User: A lone histidine sits on a helix at this site on TeaD, a TRAP-T-associated universal stress protein from Desulfovibrionaceae, and a leucine-rich loop lies nearby. How does a 64-residue minibinder meet this surface?

Target: MKIEKVLVPVDGSEYSRRAVEYAADFASMVGASVVLLTCRLEVTSLLSKELYEKAITDLDAHAEELLGPYKDIFAKAHVSVTEMVLGGIPEDTIMQVAKGENCDIIIMGSRGYSDIKGLFLGSTTHRVLQLAECPVTVIR

Starting binder: MPRMPTLGEIAEAQAVLRAQLKGLEDKLAPNPPSDKAMLDAIVRGANAIARDLQDLDEQEAELQ

Predicted starting complex, target first:
Amino acid sequence: MKIEKVLVPVDGSEYSRRAVEYAADFASMVGASVVLLTCRLEVTSLLSKELYEKAITDLDAHAEELLGPYKDIFAKAHVSVTEMVLGGIPEDTIMQVAKGENCDIIIMGSRGYSDIKGLFLGSTTHRVLQLAECPVTVIR
Amino acid sequence: MPRMPTLGEIAEAQAVLRAQLKGLEDKLAPNPPSDKAMLDAIVRGANAIARDLQDLDEQEAELQ
Repeated sequence: MKIEKVLVPVDGSEYSRRAVEYAADFASMVGASVVLLTCRLEVTSLLSKELYEKAITDLDAHAEELLGPYKDIFAKAHVSVTEMVLGGIPEDTIMQVAKGENCDIIIMGSRGYSDIKGLFLGSTTHRVLQLAECPVTVIR
Repeated sequence: MPRMPTLGEIAEAQAVLRAQLKGLEDKLAPNPPSDKAMLDAIVRGANAIARDLQDLDEQEAELQ
């Protein structure tokens, strides 16, 4: 199996950082590029157009700040990265990006920022493992 | 046992929720908070109001 593109979903948690560090070493070793994905909140269209657009812009800016340290890790490993910030349900968004970007593998943390401590797998990771059509590597 | 609301009761609830949404919009309008946690809280509140309005719209449609 040839691995050319790795999807790395992140949410700012320590588990995401460990997943990024693993993915940088892995992608460097196999010569793959990385899609670095984070999900932001959706914003209701019931807000005025001006406030809707401003909220999206600000949420995207915060997401870009979250991605900065991760991009630095990949840059130091000489790994090519495409960053993506998308609104939506995390597991659905991960599946859509994996398919739409033709990712060969997903590398992600076992838990996320909001998961209960002591849980073996977070809810997003559990659903990605159930739904994914490509290999998934879970980093503890 | 709760009864079905009247169309008038649904309209009153919708009006309350729209006023609450306006209050959240006013928190965004002058200068949205730079603090991410505060921005997230306002956006989550607006999304919750939108969901409640959608539920009331569905109840209204069922009575018509």

Reply: The binder's first helix lays L21 on target L46 and E25 against target L47 and L51. A connecting loop passes target K54 and the histidine, H62, and the second helix runs from H62 to the target loop spanning L41 to L46. Structures and outcomes alike are computed rather than measured, with each effect taken from a comparison of scores for predicted interfaces. Every design is compared with the incumbent, the best so far.

User: What does L39A/D40T/A46V do to the binder?

Reply: It scores far below the starting design, and the complex cannot be modelled reliably. In the incumbent, L39 rests on target D58 and L59, D40 on target L41, and A46 grazes target T44 and L47. Alanine may leave a gap, or valine may crowd the loop, but the replacements cannot be judged separately.

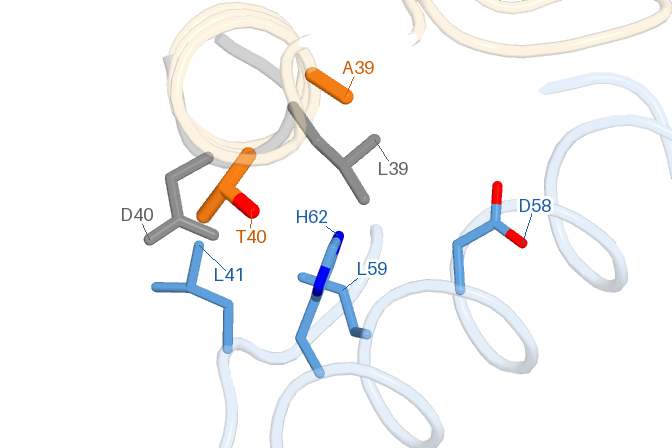
L39A and D40T are overlaid on the earlier pose near target L41, D58, L59 and H62, with old side chains gray, new ones orange and target residues blue. In every panel, a dashed line is a polar contact in that particular model; a bond that most other predictions lack is treated as absent in the text.

User: How about L21G?

Reply: That is predicted to be severely damaging, leaving no dependable pose. Glycine removes the side chain that covers target L46 and also favors a helix less than leucine does. Lost hydrophobic contact and a looser first helix could both contribute.

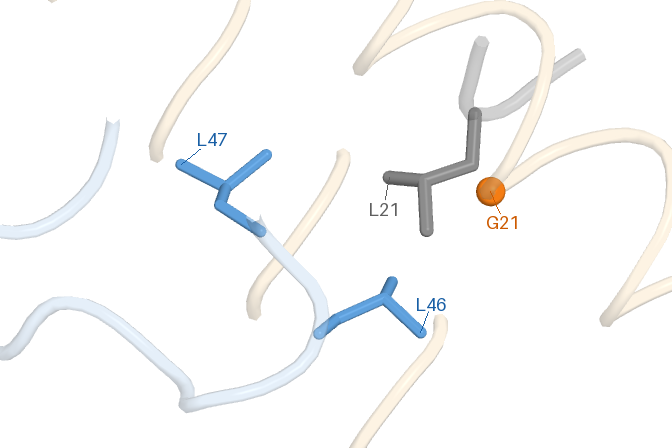
L21G is shown beside target L46 and L47.

User: And L28Y/A29R/K36L?

Reply: These are predicted to be tolerated, with no real gain, so the incumbent stays. L28 and A29 only brush the target, whereas Y28 lies against target L51 and K54 and hydrogen-bonds to D58, and R29 leans on L51. L36 keeps the lysine's contact with target H62, while binder P32 loses target K54. The added contacts do not translate into a better result.

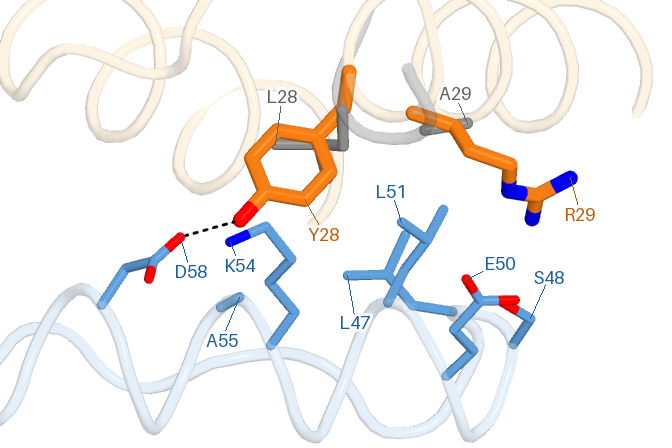
L28Y and A29R appear among target residues including L51, K54 and D58.

User: Does E9G change anything?

Reply: It scores level with the incumbent and is not kept. Neither glutamate nor glycine at this position in the first helix makes lasting contact with the target, which probably explains the indifference.

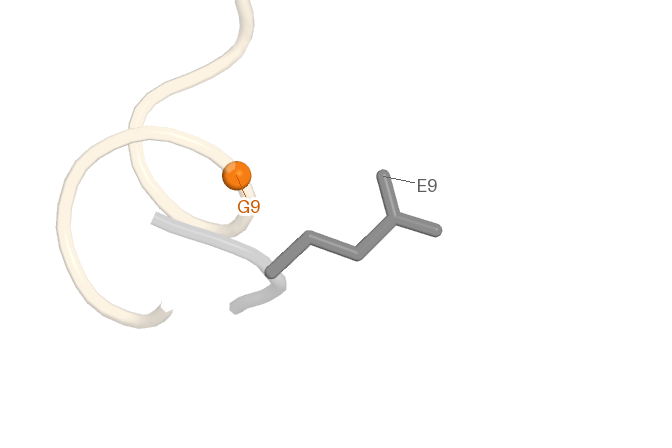
E9G is shown with no target residue close enough to draw.

User: What happens with K36Y?

Reply: The design is neither superior nor inferior by the score, so lysine stays. Tyrosine still meets target H62 and also reaches L59, but binder D40 loses its contact with target L41. Since leucine also packs here, touching the histidine apparently needs no positive charge.

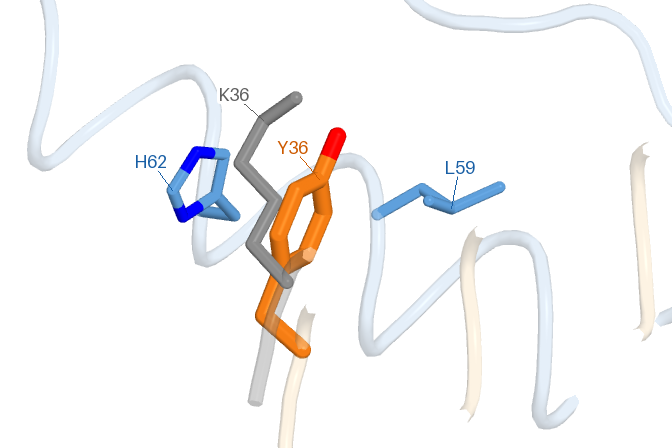
K36Y is drawn with target L59 and H62.

User: What about V43Q?

Reply: It is far inferior by the score, and no convincing complex emerges. The binder's valine, in the second helix, nestles against the target's L41 and V43. Glutamine is longer and has an amide that needs hydrogen-bond partners, probably a poor match for this nonpolar patch.

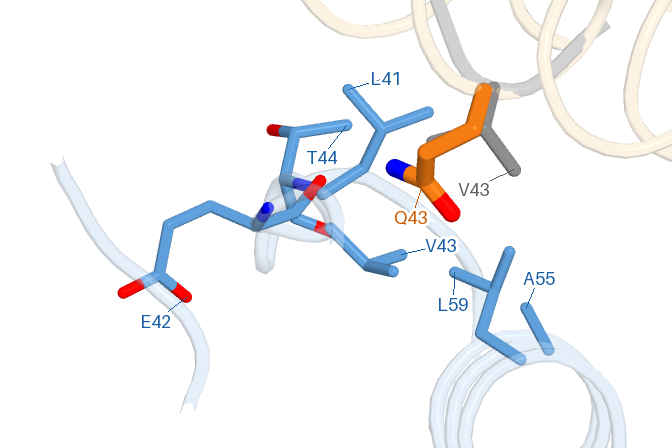
V43Q is overlaid on the earlier pose near target L41, V43, A55 and L59.

User: How does K36I/R44Y/N47K fare?

Reply: The prediction is heavy damage, with the binder's placement uncertain. In the incumbent, K36 touches target H62, R44 lies on target L41, and N47 hydrogen-bonds to the backbone of target E42 and T44. Lysine cannot both donate and accept hydrogen bonds as asparagine's amide does. That makes N47K a suspect, although its effect is not isolated.

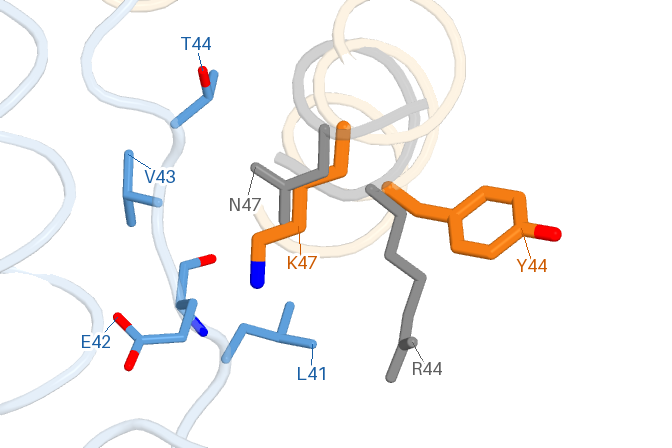
R44Y and N47K are overlaid on the earlier pose beside target L41, E42, V43 and T44.

User: And A29Y/D40S/R44E?

Reply: This design scores about the same as the incumbent and is set aside. Y29 skims target L51 much as alanine does, and S40 only grazes target L41 and L59, where aspartate packs on L41. E44 keeps the arginine's contact with L41 despite the reversed charge, suggesting that the carbon stem of the side chain supplies that contact.

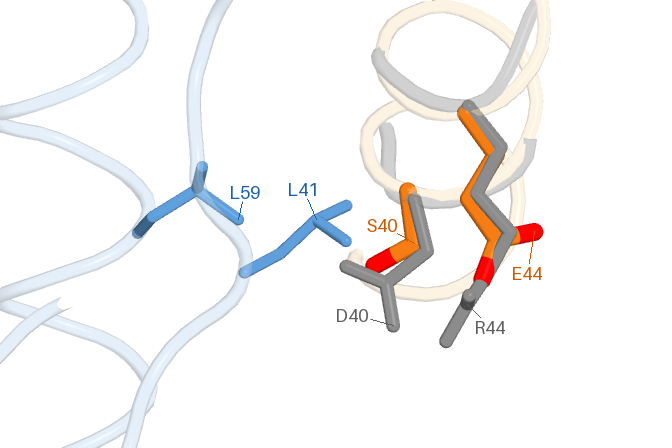
D40S and R44E are shown with target L41 and L59.

User: What does V43R give?

Reply: It scores far below the incumbent and has no trustworthy pose. Arginine puts a long, charged side chain where valine meets the target's L41 and V43. Together with the glutamine result, this suggests a snug, nonpolar spot, though size and polarity are not tested separately.

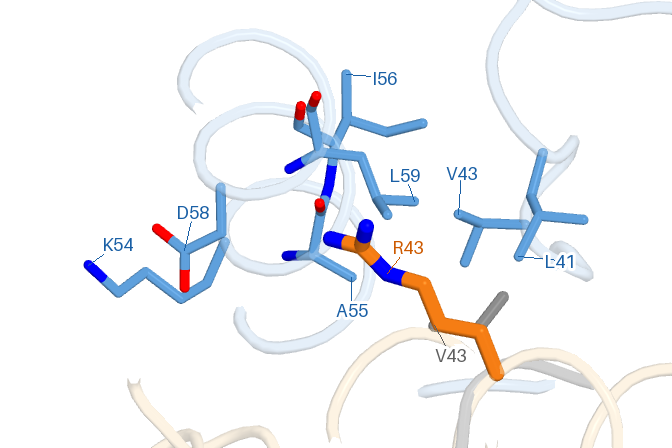
V43R is overlaid on the earlier pose amid target L41, V43, A55, D58 and L59.

User: What is the outcome of L21F/K36D/L39H?

Reply: The combination is predicted to be highly damaging, and its binding geometry is unresolved. It alters the binder's contacts with target L46, H62, and D58 and L59, respectively. Phenylalanine may be too bulky, aspartate brings negative charge toward an acidic helix, and histidine is more polar than leucine. Any of these could be responsible.

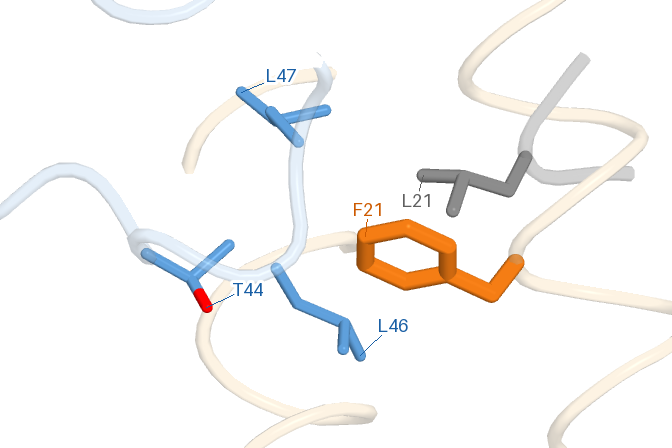
L21F is drawn beside target T44, L46 and L47.

User: And A29M?

Reply: It is predicted to be tolerated but brings no benefit, so alanine remains. Methionine turns a glancing touch on target L51 into real packing. Designs with arginine or tyrosine here also come out level, so this end of the first helix seems to have room to spare and little to offer.

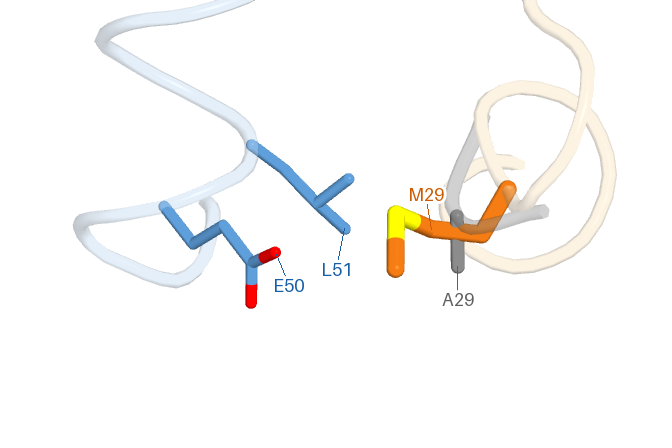
A29M is shown near target E50 and L51.

User: How does K36F/N47R/A50L compare?

Reply: By the score it is greatly inferior, with no reliable model of the complex. Besides changing the residue on target H62, it removes the asparagine that bonds to the target loop's backbone and enlarges A50, which sits against target T44 and L46. Lost hydrogen bonds and crowding are both plausible, but neither is isolated.

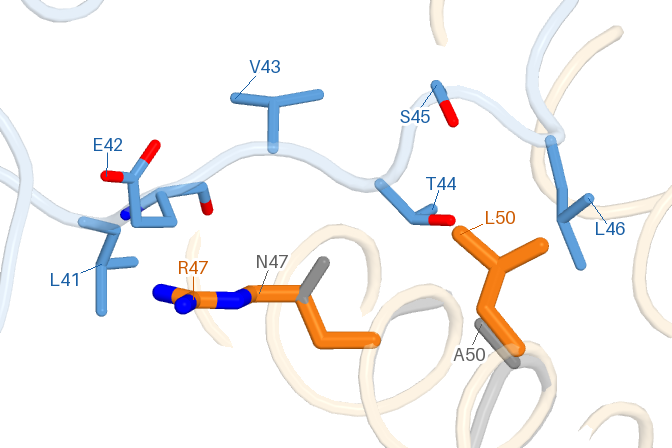
N47R and A50L are overlaid on the earlier pose along target L41 to L46.

User: What about A46K?

Reply: It scores far below the incumbent, and the binder finds no settled position. The alanine, in the second helix, only lightly touches target T44 and L47, but a light touch need not mean spare room. Lysine probably cannot fit its length and charge there, and limited space would also fit the earlier design containing A46V.

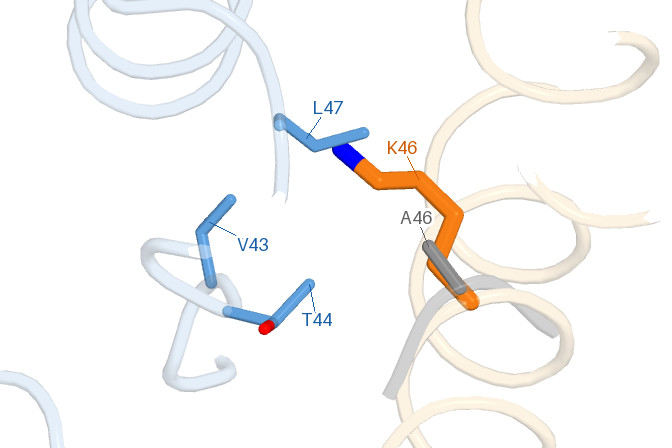
A46K is overlaid on the earlier pose next to target V43, T44 and L47.

User: What does P33R do?

Reply: It is predicted to be advantageous and becomes the incumbent. The proline, in the connecting loop, has no lasting target contact, whereas arginine forms a salt bridge with target E65. Binder N31 also gains a backbone hydrogen bond to target K54, while P32 loses its packing there. The gain may come from the charge pairing, from a loop freed of a rigid proline, or both.

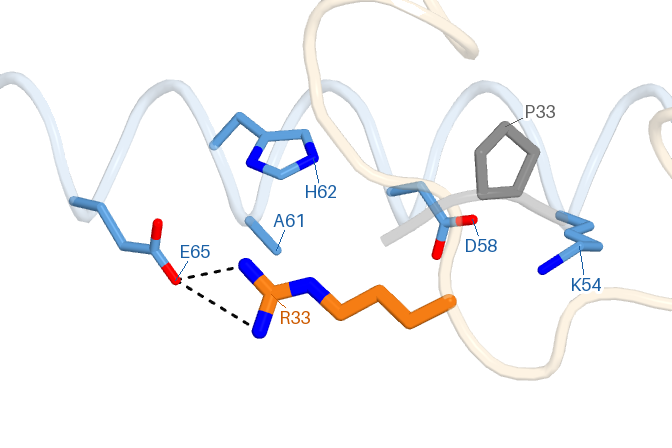
P33R is shown with the old binder overlaid on the new pose, near target K54, D58, A61, H62 and E65.

User: With R33 in place, how does M38E fare?

Reply: The score is essentially unmoved, and methionine is retained. Neither residue engages the target from this spot in the second helix, so the added negative charge presumably matters little to the interface.

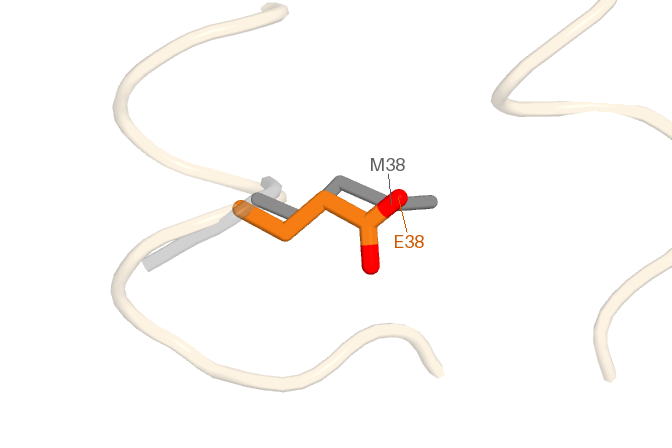
M38E is shown with no target residue near enough to draw.

User: And M4F/N31L/A48S?

Reply: This design is superior by the score, and all three replacements are carried forward. Binder positions 4 and 48 have no steady target contact before or after, and L31 keeps the backbone hydrogen bond to target K54. Binder R33 trades its salt bridge with target E65 for one with D58 and gains a backbone hydrogen bond to H62, while binder S34 loses its own. The loop may be seated better, but the contacts do not reveal which replacement helps.

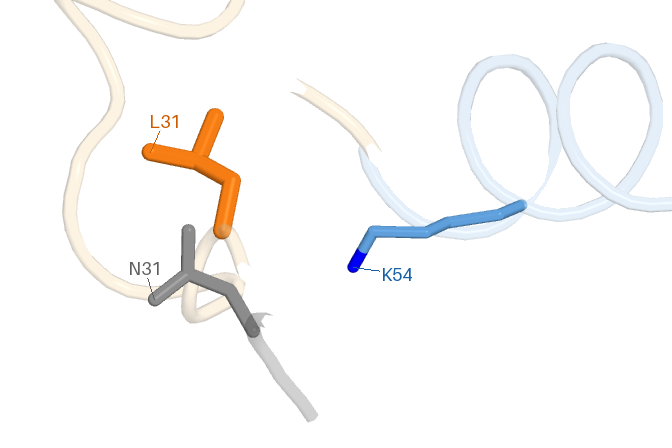
N31L is drawn with target K54.

User: What comes of L21G/L28D/R33Q?

Reply: It is far inferior to the incumbent by the score, with no credible pose. Glycine uncovers target L46, aspartate replaces a leucine now packed against target L51 and K54, and glutamine cannot form the salt bridge with target D58. L21G alone is already severely damaging in the starting design, so this says little about the other replacements.

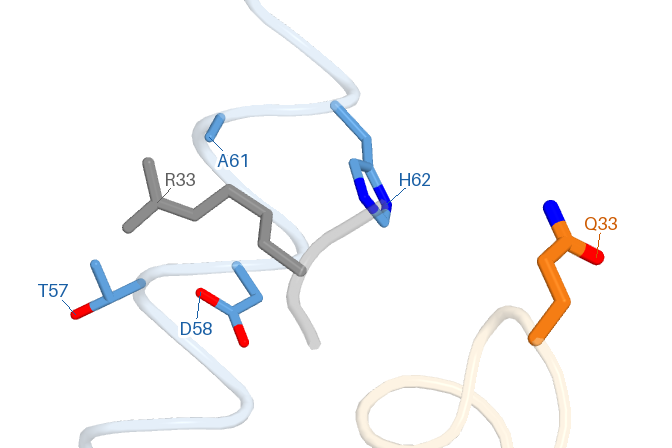
R33Q is overlaid on the earlier pose near target T57, D58, A61 and H62.

User: Which design is best overall?

Reply: The one carrying M4F/N31L/P33R/A48S, which scores far above the start and has a confidently predicted interface.

Final binder: MPRFPTLGEIAEAQAVLRAQLKGLEDKLAPLPRSDKAMLDAIVRGANSIARDLQDLDEQEAELQ

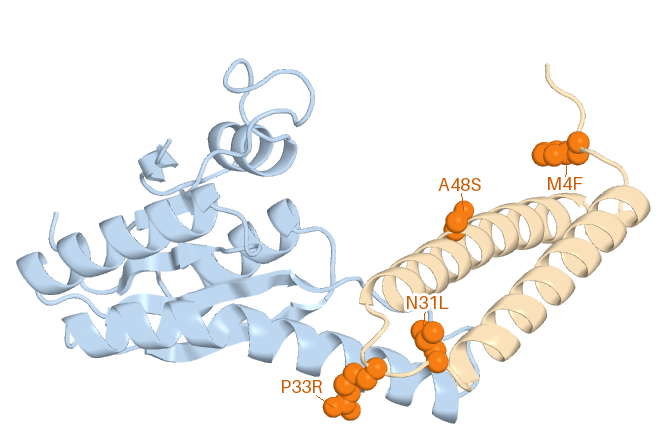
The whole final complex is shown with the target pale blue, the binder pale orange and side chains that differ from the start as orange spheres.

User: So what does this target want from a binder?

Reply: The predictions favor a close, largely nonpolar fit around the target's loop. That means leucine at binder position 21 against target L46, a compact hydrophobic residue at 43 against target L41, V43 and L59, and a small one at 46. They also favor keeping binder L39, A50 and N47, with its hydrogen bonds to the backbone of target E42 and T44, though these are changed only in combinations. Binder E25 and L28 cover target L51, but E25 is never varied.

Along the target's helix, the predictions favor arginine at binder position 33, within reach of the acidic D58 or E65. Binder K36 packs on target H62 and pairs with E65 in the final design, but positions 29, 36, 40 and 44 all accept some substitution in the starting one, and extra packing there brings no predicted gain. The clearest things to avoid are glycine at binder position 21, long polar or charged side chains at 43, and lysine at 46.